Student: The target is a bacterial HicB family antitoxin: MNTLTYKGYQGRFDYDSEADIFHGEILHLNDVVTFQGRSIDELKQALADSVEDYLELCAEVGKEPEKPFSGRFNLRISPALHQQIAKKAADAGVSINYWISDTLAHAIQ

The starting nanobody, numbered sequentially like the target, is: QVQLQESGGGLVQAGGSLRLSCAASGSIFSIKPMGWYRQAPGKQRELVAAINEDGIIVYANSVKGRFTISRDNAANTVYLQMNSLKPEDTAVYYCNVVVYDGSGGYAIYWGQGTQVTVSS

This is the structural model for those sequences.
Amino acid sequence: MNTLTYKGYQGRFDYDSEADIFHGEILHLNDVVTFQGRSIDELKQALADSVEDYLELCAEVGKEPEKPFSGRFNLRISPALHQQIAKKAADAGVSINYWISDTLAHAIQ
Amino acid sequence: QVQLQESGGGLVQAGGSLRLSCAASGSIFSIKPMGWYRQAPGKQRELVAAINEDGIIVYANSVKGRFTISRDNAANTVYLQMNSLKPEDTAVYYCNVVVYDGSGGYAIYWGQGTQVTVSS
Repeated sequence: MNTLTYKGYQGRFDYDSEADIFHGEILHLNDVVTFQGRSIDELKQALADSVEDYLELCAEVGKEPEKPFSGRFNLRISPALHQQIAKKAADAGVSINYWISDTLAHAIQ
Repeated sequence: QVQLQESGGGLVQAGGSLRLSCAASGSIFSIKPMGWYRQAPGKQRELVAAINEDGIIVYANSVKGRFTISRDNAANTVYLQMNSLKPEDTAVYYCNVVVYDGSGGYAIYWGQGTQVTVSS
């Protein structure tokens, strides 16, 4: 997935072949923040500009900006499962966090 | 000077839909944010939704997923599509626009208000 991040806001972008431009939108908001550009450098700047513009609009209208998902949450699992995951991560040469994240990404597909 | 023409209010049953529009006319260099506010009897005026000239949109939490704001920059018009209306949405709805004069000055204009009544 083509994504960029600015101040914790994650933007997704896709190429529009008819307009010959990339269009992007901030993920996981009910508010709508979009950006566009013709290169990755333009997209990075456009994302930053749009996030700052969003924060300014929120201030102007007196609305607290929506917070993006942090990618962090607490998880409680059985000690037996914890040991099994630690073993699998070690066998694969990766961190427990990486192993869990990768496994979850495949499960959502 | 700038004049705002609001339309689209009225009486509707719960679960129904209405579409509000507000057209700005007059001496306009550029319009910055446009939006909708509402005021129920005995309550303070509250933001419903706003959209700026770049298409960035904010919504009040109470209307998320039910209302959609849009604007037509060529017509200087802002719209509010209100779906899945609830009795709690009953209020006078006001159009608001901020107009930039081209020289660092801003003016705020309010419409006269349009009544929206949602019966249960």

All structures and binding effects here are computed predictions, not measurements.

Does Gly55Asp/Tyr59His compromise recognition of the target?

Tutor: Yes, recognition is predicted to suffer. Both positions lie in the binder's CDR2 loop. His59 keeps the backbone hydrogen bonds to target Asp31 and Lys63 but loses tyrosine's packing against target Asn30. Asp55, like the glycine, only grazes target Val32. Either mutation could be responsible.

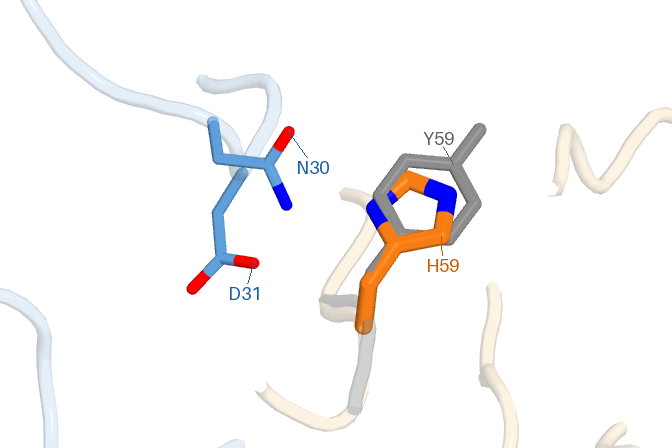
Tyr59His near target Asn30 and Asp31, with the old side chain gray, the new one orange and target residues blue. In every panel, a dashed line is a polar contact in that particular model; the text counts only contacts that most of the models share.

Student: Imagine a version differing from the best design so far only by Val58Tyr. How would its affinity compare?

Tutor: Its predicted affinity is far lower. Val58, in CDR2, nestles among target Asp31, Tyr54, Leu57 and Lys63. With tyrosine, no reliable binding arrangement emerges, suggesting that this enclosed spot cannot take a large ring.

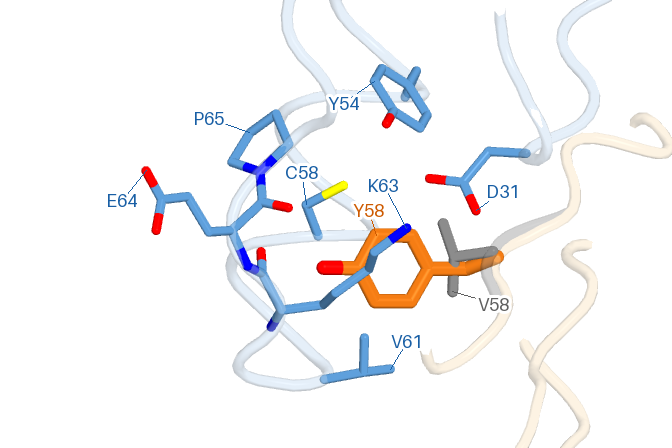
Val58Tyr laid onto the earlier pose, among target Asp31, Tyr54, Val61 and Lys63.

Student: Does binding get worse or better with Ile56Tyr/Tyr59Phe?

Tutor: Much worse, most likely. Binder Ile56 lies against Ser50, Asp53, Tyr54 and Leu57 on the target's helix, and the mutant cannot be placed with confidence. Crowding by Tyr56 is plausible, since Phe59 merely drops a hydroxyl, but the two are not separated here.

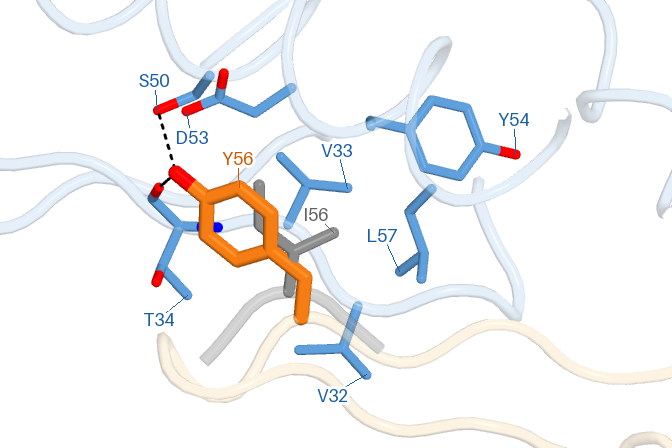
Ile56Tyr beside target Ser50, Asp53, Tyr54 and Leu57.

Student: How would you rate Ile57Val?

Tutor: Harmful, according to the prediction. Both residues pack against Val32 in a target loop and form a backbone-to-backbone hydrogen bond with it, so the contacts don't explain the loss. Perhaps valine, one carbon smaller, buries less hydrophobic surface.

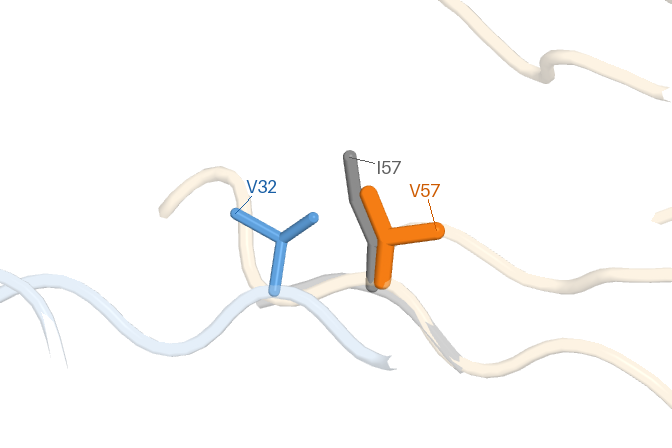
Ile57Val next to target Val32.

Student: Does Asp54Trp/Ile57Phe represent an improvement?

Tutor: No, a large predicted regression. Binder Asp54 sits close to the like-charged target Asp53, and tryptophan removes that charge. But it adds considerable bulk, as does phenylalanine beside target Val32, and the modelled complex becomes unreliable. Either ring might be too much.

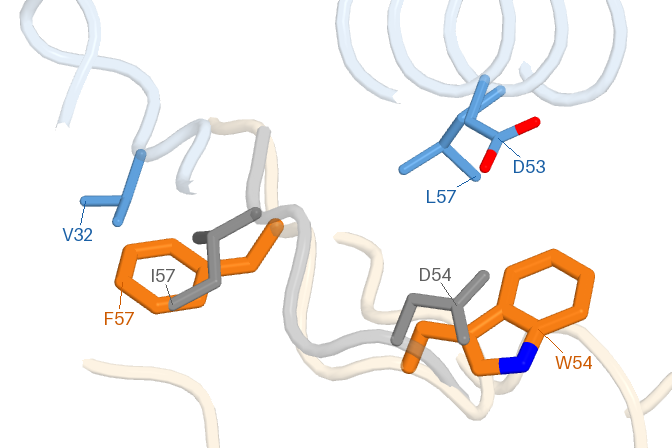
Asp54Trp/Ile57Phe with target Val32, Asp53 and Leu57.

Student: After Tyr59Leu, does the binder hold the target more or less avidly?

Tutor: Less avidly, the modelling suggests. The backbone bonds to target Asp31 and Lys63 survive, while the packing on target Asn30 disappears. That contact need not be the cause; a large aromatic ring may simply sit better here than leucine.

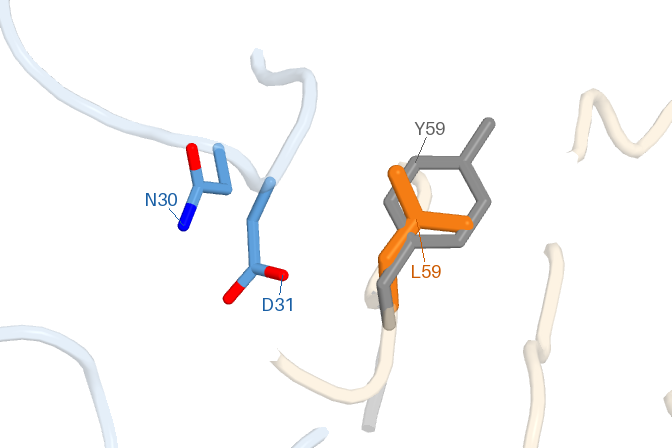
Tyr59Leu near target Asn30 and Asp31.

Student: Does Pro33Val compromise recognition?

Tutor: No, predicted recognition improves, and this becomes the best design so far. In CDR1, Pro33 only brushes target Leu57 and Glu60, whereas valine packs against Leu57. Neighbouring binder Lys32 also gains a salt bridge to Glu60. Valine probably adds hydrophobic contact, and removing proline's constraint may let the loop settle closer.

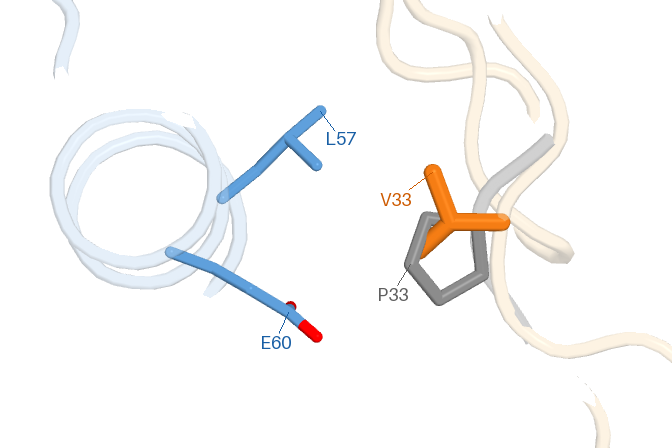
Pro33Val facing target Leu57 and Glu60.

Student: Suppose we add only Tyr106Arg to that design. How does affinity compare?

Tutor: Predicted affinity is roughly unchanged, so Tyr106 stays. This CDR3 tyrosine has no lasting target contact. Arginine forms a salt bridge with target Glu60, and binder Val98 now packs on that glutamate, but binder Lys32 loses its own bridge to it. One ion pair seems to replace another.

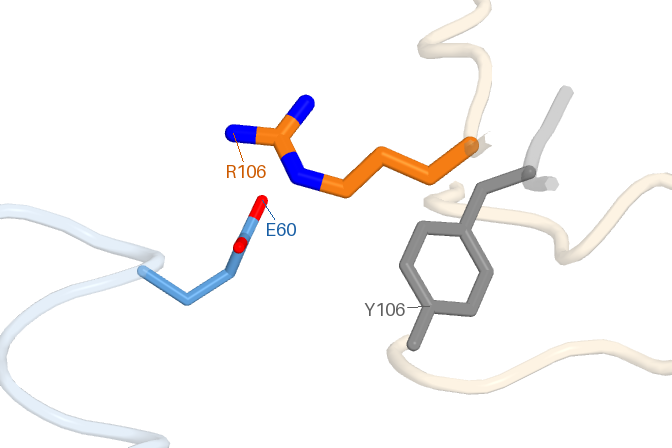
Tyr106Arg with target Glu60.

Student: Is binding worse or better with Lys32Tyr/Ile56Leu?

Tutor: Far worse, by prediction. Tyr32 gives up the salt bridge and scarcely reaches target Glu60. Leu56 still touches target Val33, Asp53 and Tyr54 but loses Ser50 and Leu57, perhaps because it branches differently. Binder Asn52 also loses its hydrogen bond to target Asp53. The blame cannot be divided between the mutations.

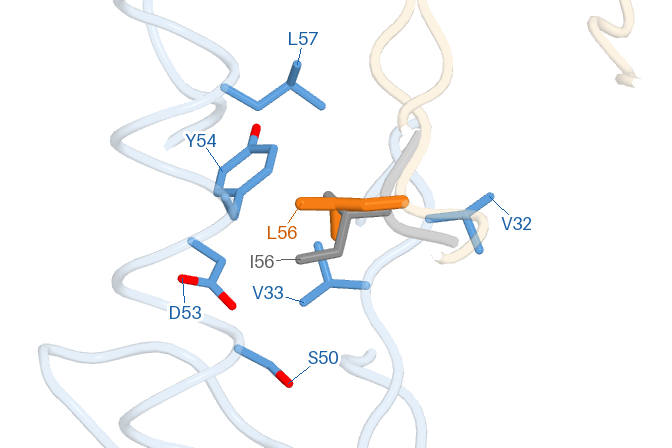
Ile56Leu among target Val33, Ser50, Asp53, Tyr54 and Leu57.

Student: Rate Asp54Asn/Val98Ile as a modification.

Tutor: Predicted to be beneficial, and both mutations join Pro33Val in the best design so far. Asparagine is about aspartate's size but neutral, and it replaces a like-charge encounter with a hydrogen bond to target Asp53. Ile98, in CDR3, only skims target Glu60, as valine does. The contacts point to Asn54, though neither mutation is tested alone.

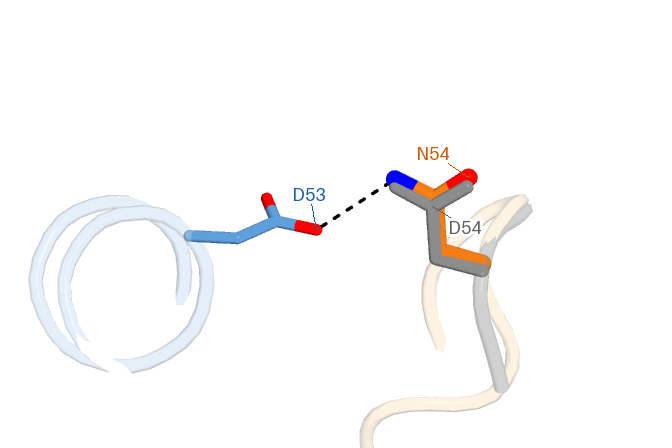
Asp54Asn opposite target Asp53.

Student: Is Ile98Leu/Tyr106Ile an improvement on that?

Tutor: No, predicted binding is neither better nor worse, so neither is kept. Position 98 still just brushes target Glu60, and position 106 still has no persistent contact. These CDR3 side chains appear too peripheral for such swaps to matter.

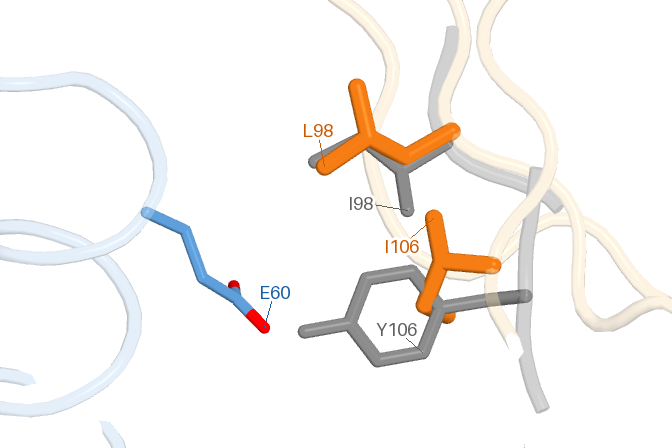
Ile98Leu/Tyr106Ile shown with target Glu60.

Student: Does Ile57Val/Tyr59Val bind more or less avidly?

Tutor: Less avidly, in the prediction. Val57 retains its contacts with target Val32. Val59 keeps the backbone bond to target Asp31 but loses the one to Lys63, along with the packing on Asn30. Since Ile57Val is unfavorable alone, Val59's share is uncertain.

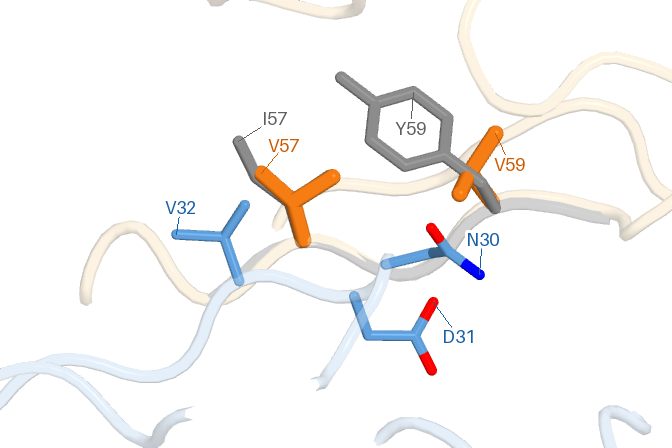
Ile57Val/Tyr59Val beside target Asn30, Asp31 and Val32.

Student: Does Ser103Arg/Tyr106Gln compromise recognition?

Tutor: No, computed recognition is unaffected, and the design stays as it is. Arg103, like the serine, finds no regular partner, and Gln106 hardly touches target Glu60. A positive charge presumably offers little unless it reaches an acidic group.

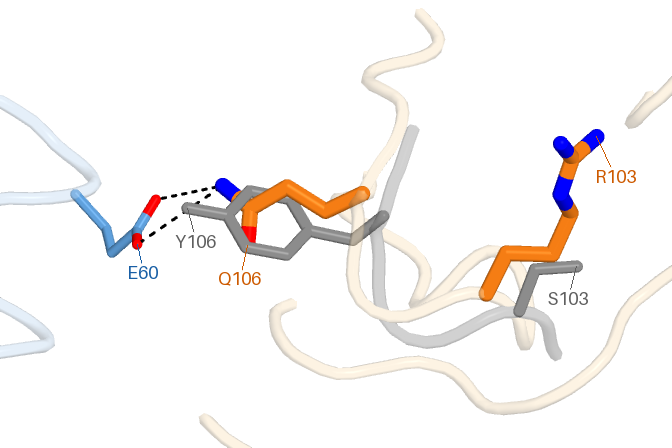
Ser103Arg/Tyr106Gln shown with target Glu60.

Student: Picture the best design so far with Val33Phe/Val58Tyr. How would its affinity compare?

Tutor: It is expected to be much lower. Both binder valines pack on target Leu57, and with rings in their place no convincing complex is found. Val58Tyr does that on its own, so this says little about Phe33.

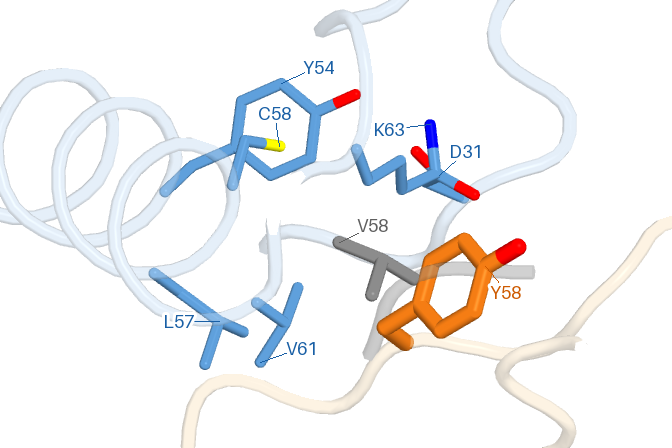
Val58Tyr among target Asp31, Tyr54, Leu57 and Lys63.

Student: Does Asn52Asp/Tyr59Phe make binding worse or better?

Tutor: Most likely neither, by prediction, and the pair is not adopted. In CDR2, Asp52 still packs on target Leu57 but trades a hydrogen bond with target Asp53 for a nearby like charge. Phe59 keeps both backbone bonds and loses target Asn30. The contacts don't explain this tolerance, but they suggest that neither lost interaction is essential.

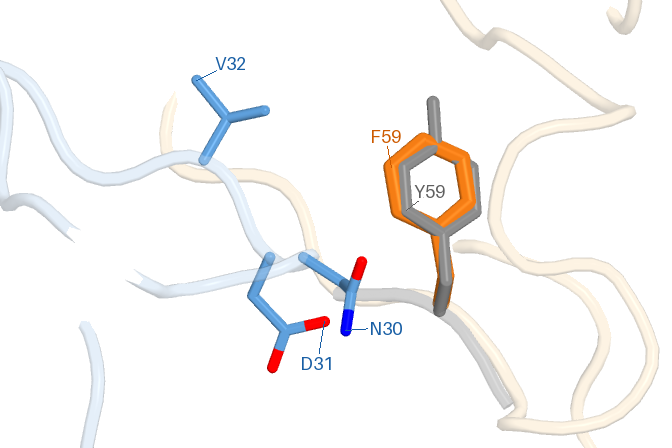
Tyr59Phe near target Asn30, Asp31 and Val32.

Student: What is your rating of Asn54Gln/Ile57Val?

Tutor: Harmful, on the computed evidence. The longer glutamine loses the hydrogen bond to target Asp53 and makes only glancing contact, while Val57 keeps its contacts with target Val32. Asparagine's length may fit better, but Ile57Val could account for the decline by itself.

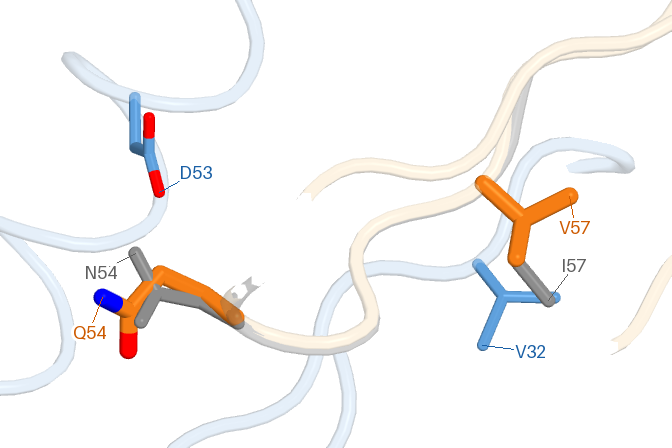
Asn54Gln/Ile57Val with target Val32 and Asp53.

Student: Does Lys32His improve binding?

Tutor: No, modelled binding is about the same, so lysine remains. In the best design so far, Lys32 forms salt bridges with both target Glu56 and Glu60. Histidine makes a hydrogen bond to Glu60 instead, which suggests that a polar partner can suffice without a full positive charge.

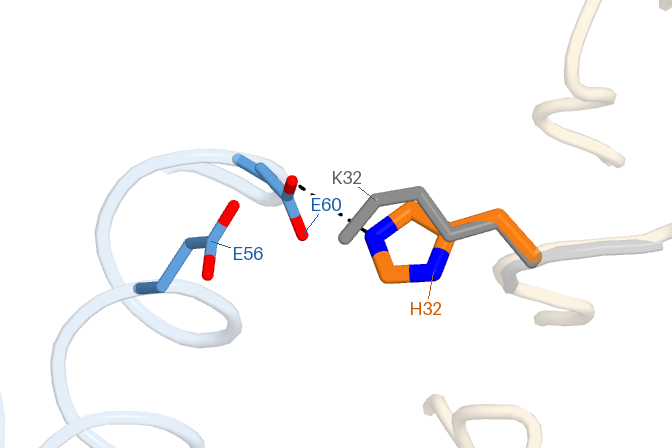
Lys32His facing target Glu56 and Glu60.

Student: After Ile57Met, is binding more or less avid?

Tutor: Apparently neither; predicted binding looks unchanged, and Ile57 is retained. Methionine preserves the backbone bond and packing with target Val32, perhaps supplying the hydrophobic bulk that valine lacks. Binder Tyr59 loses its contact with target Asn30, another sign that this contact is dispensable.

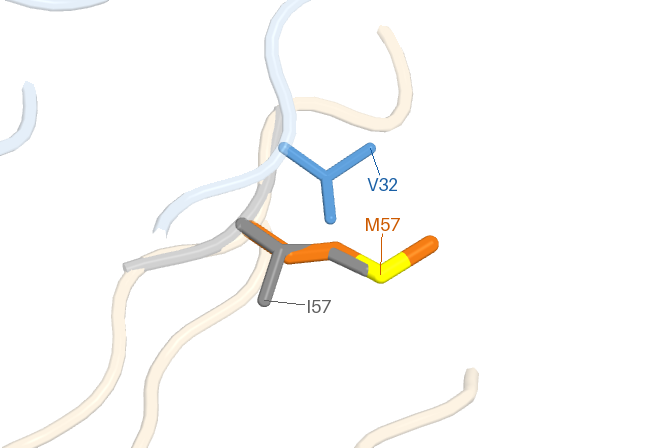
Ile57Met against target Val32.

Student: Does Lys32Trp/Ile56Lys compromise recognition?

Tutor: Yes, severely, according to the prediction. Trp32 packs on target Glu56 and Glu60 in place of the salt bridges. Lys56 gains a salt bridge to target Asp53 and touches Ser50, but loses Leu57. Binder Ile98 gains packing on Glu60, while binder Val58 loses target Lys63. A charge may be costly beside hydrophobic target Val33 and Tyr54, though tryptophan could also be responsible.

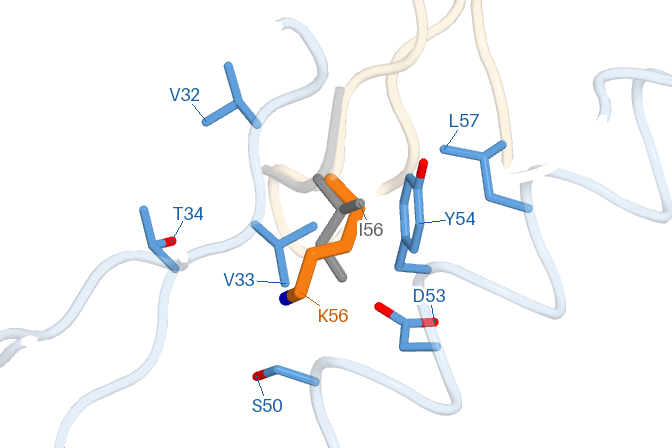
Ile56Lys among target Val33, Ser50, Asp53, Tyr54 and Leu57.

Student: Which design is best overall?

Tutor: The one carrying Pro33Val/Asp54Asn/Val98Ile, with a confidently modelled interface and far better predicted binding than the start: QVQLQESGGGLVQAGGSLRLSCAASGSIFSIKVMGWYRQAPGKQRELVAAINENGIIVYANSVKGRFTISRDNAANTVYLQMNSLKPEDTAVYYCNVIVYDGSGGYAIYWGQGTQVTVSS

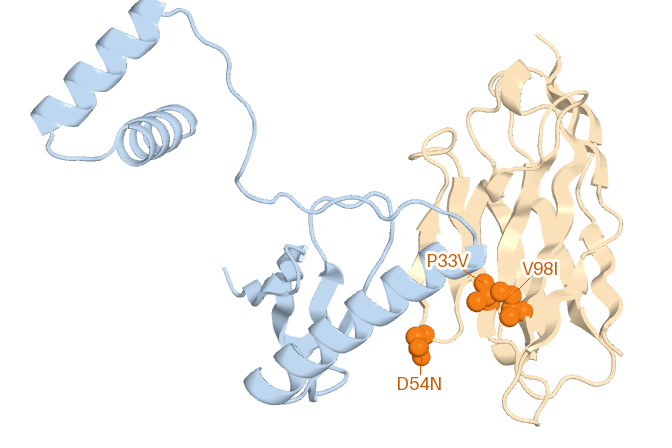
The final complex, with the target pale blue, the binder pale orange and side chains that differ from the start as orange spheres.

Student: What does this target want from a binder?

Tutor: The predictions favor a CDR2 fitted against the target's helix and its Asn30 to Val33 loop, with aliphatic side chains of the right size. That means binder Ile56 and Val58 against target Tyr54 and Leu57, isoleucine or methionine at 57 against target Val32, and Val33 from CDR1 on target Leu57. Binder positions 57 and 59 supply backbone hydrogen bonds, and 59 seems to prefer tyrosine or phenylalanine. In the framework, Leu47 rests on target Val61 and Lys63, and Lys64 on target Asn30, though neither is varied.

Around that core, the predictions favor polar partners for the target's acidic residues: asparagine at binder 54 for Asp53, and lysine or histidine at binder 32 for Glu60. Asn52 also bonds to Asp53 but appears more forgiving, and the CDR3 changes show no clear benefit of their own.

They disfavor tyrosine at binder 58 and shrinking 57 to valine. Replacing Ile56, or putting large rings at 32, 33, 54 or 57, also looks risky, although that evidence comes only from double mutants.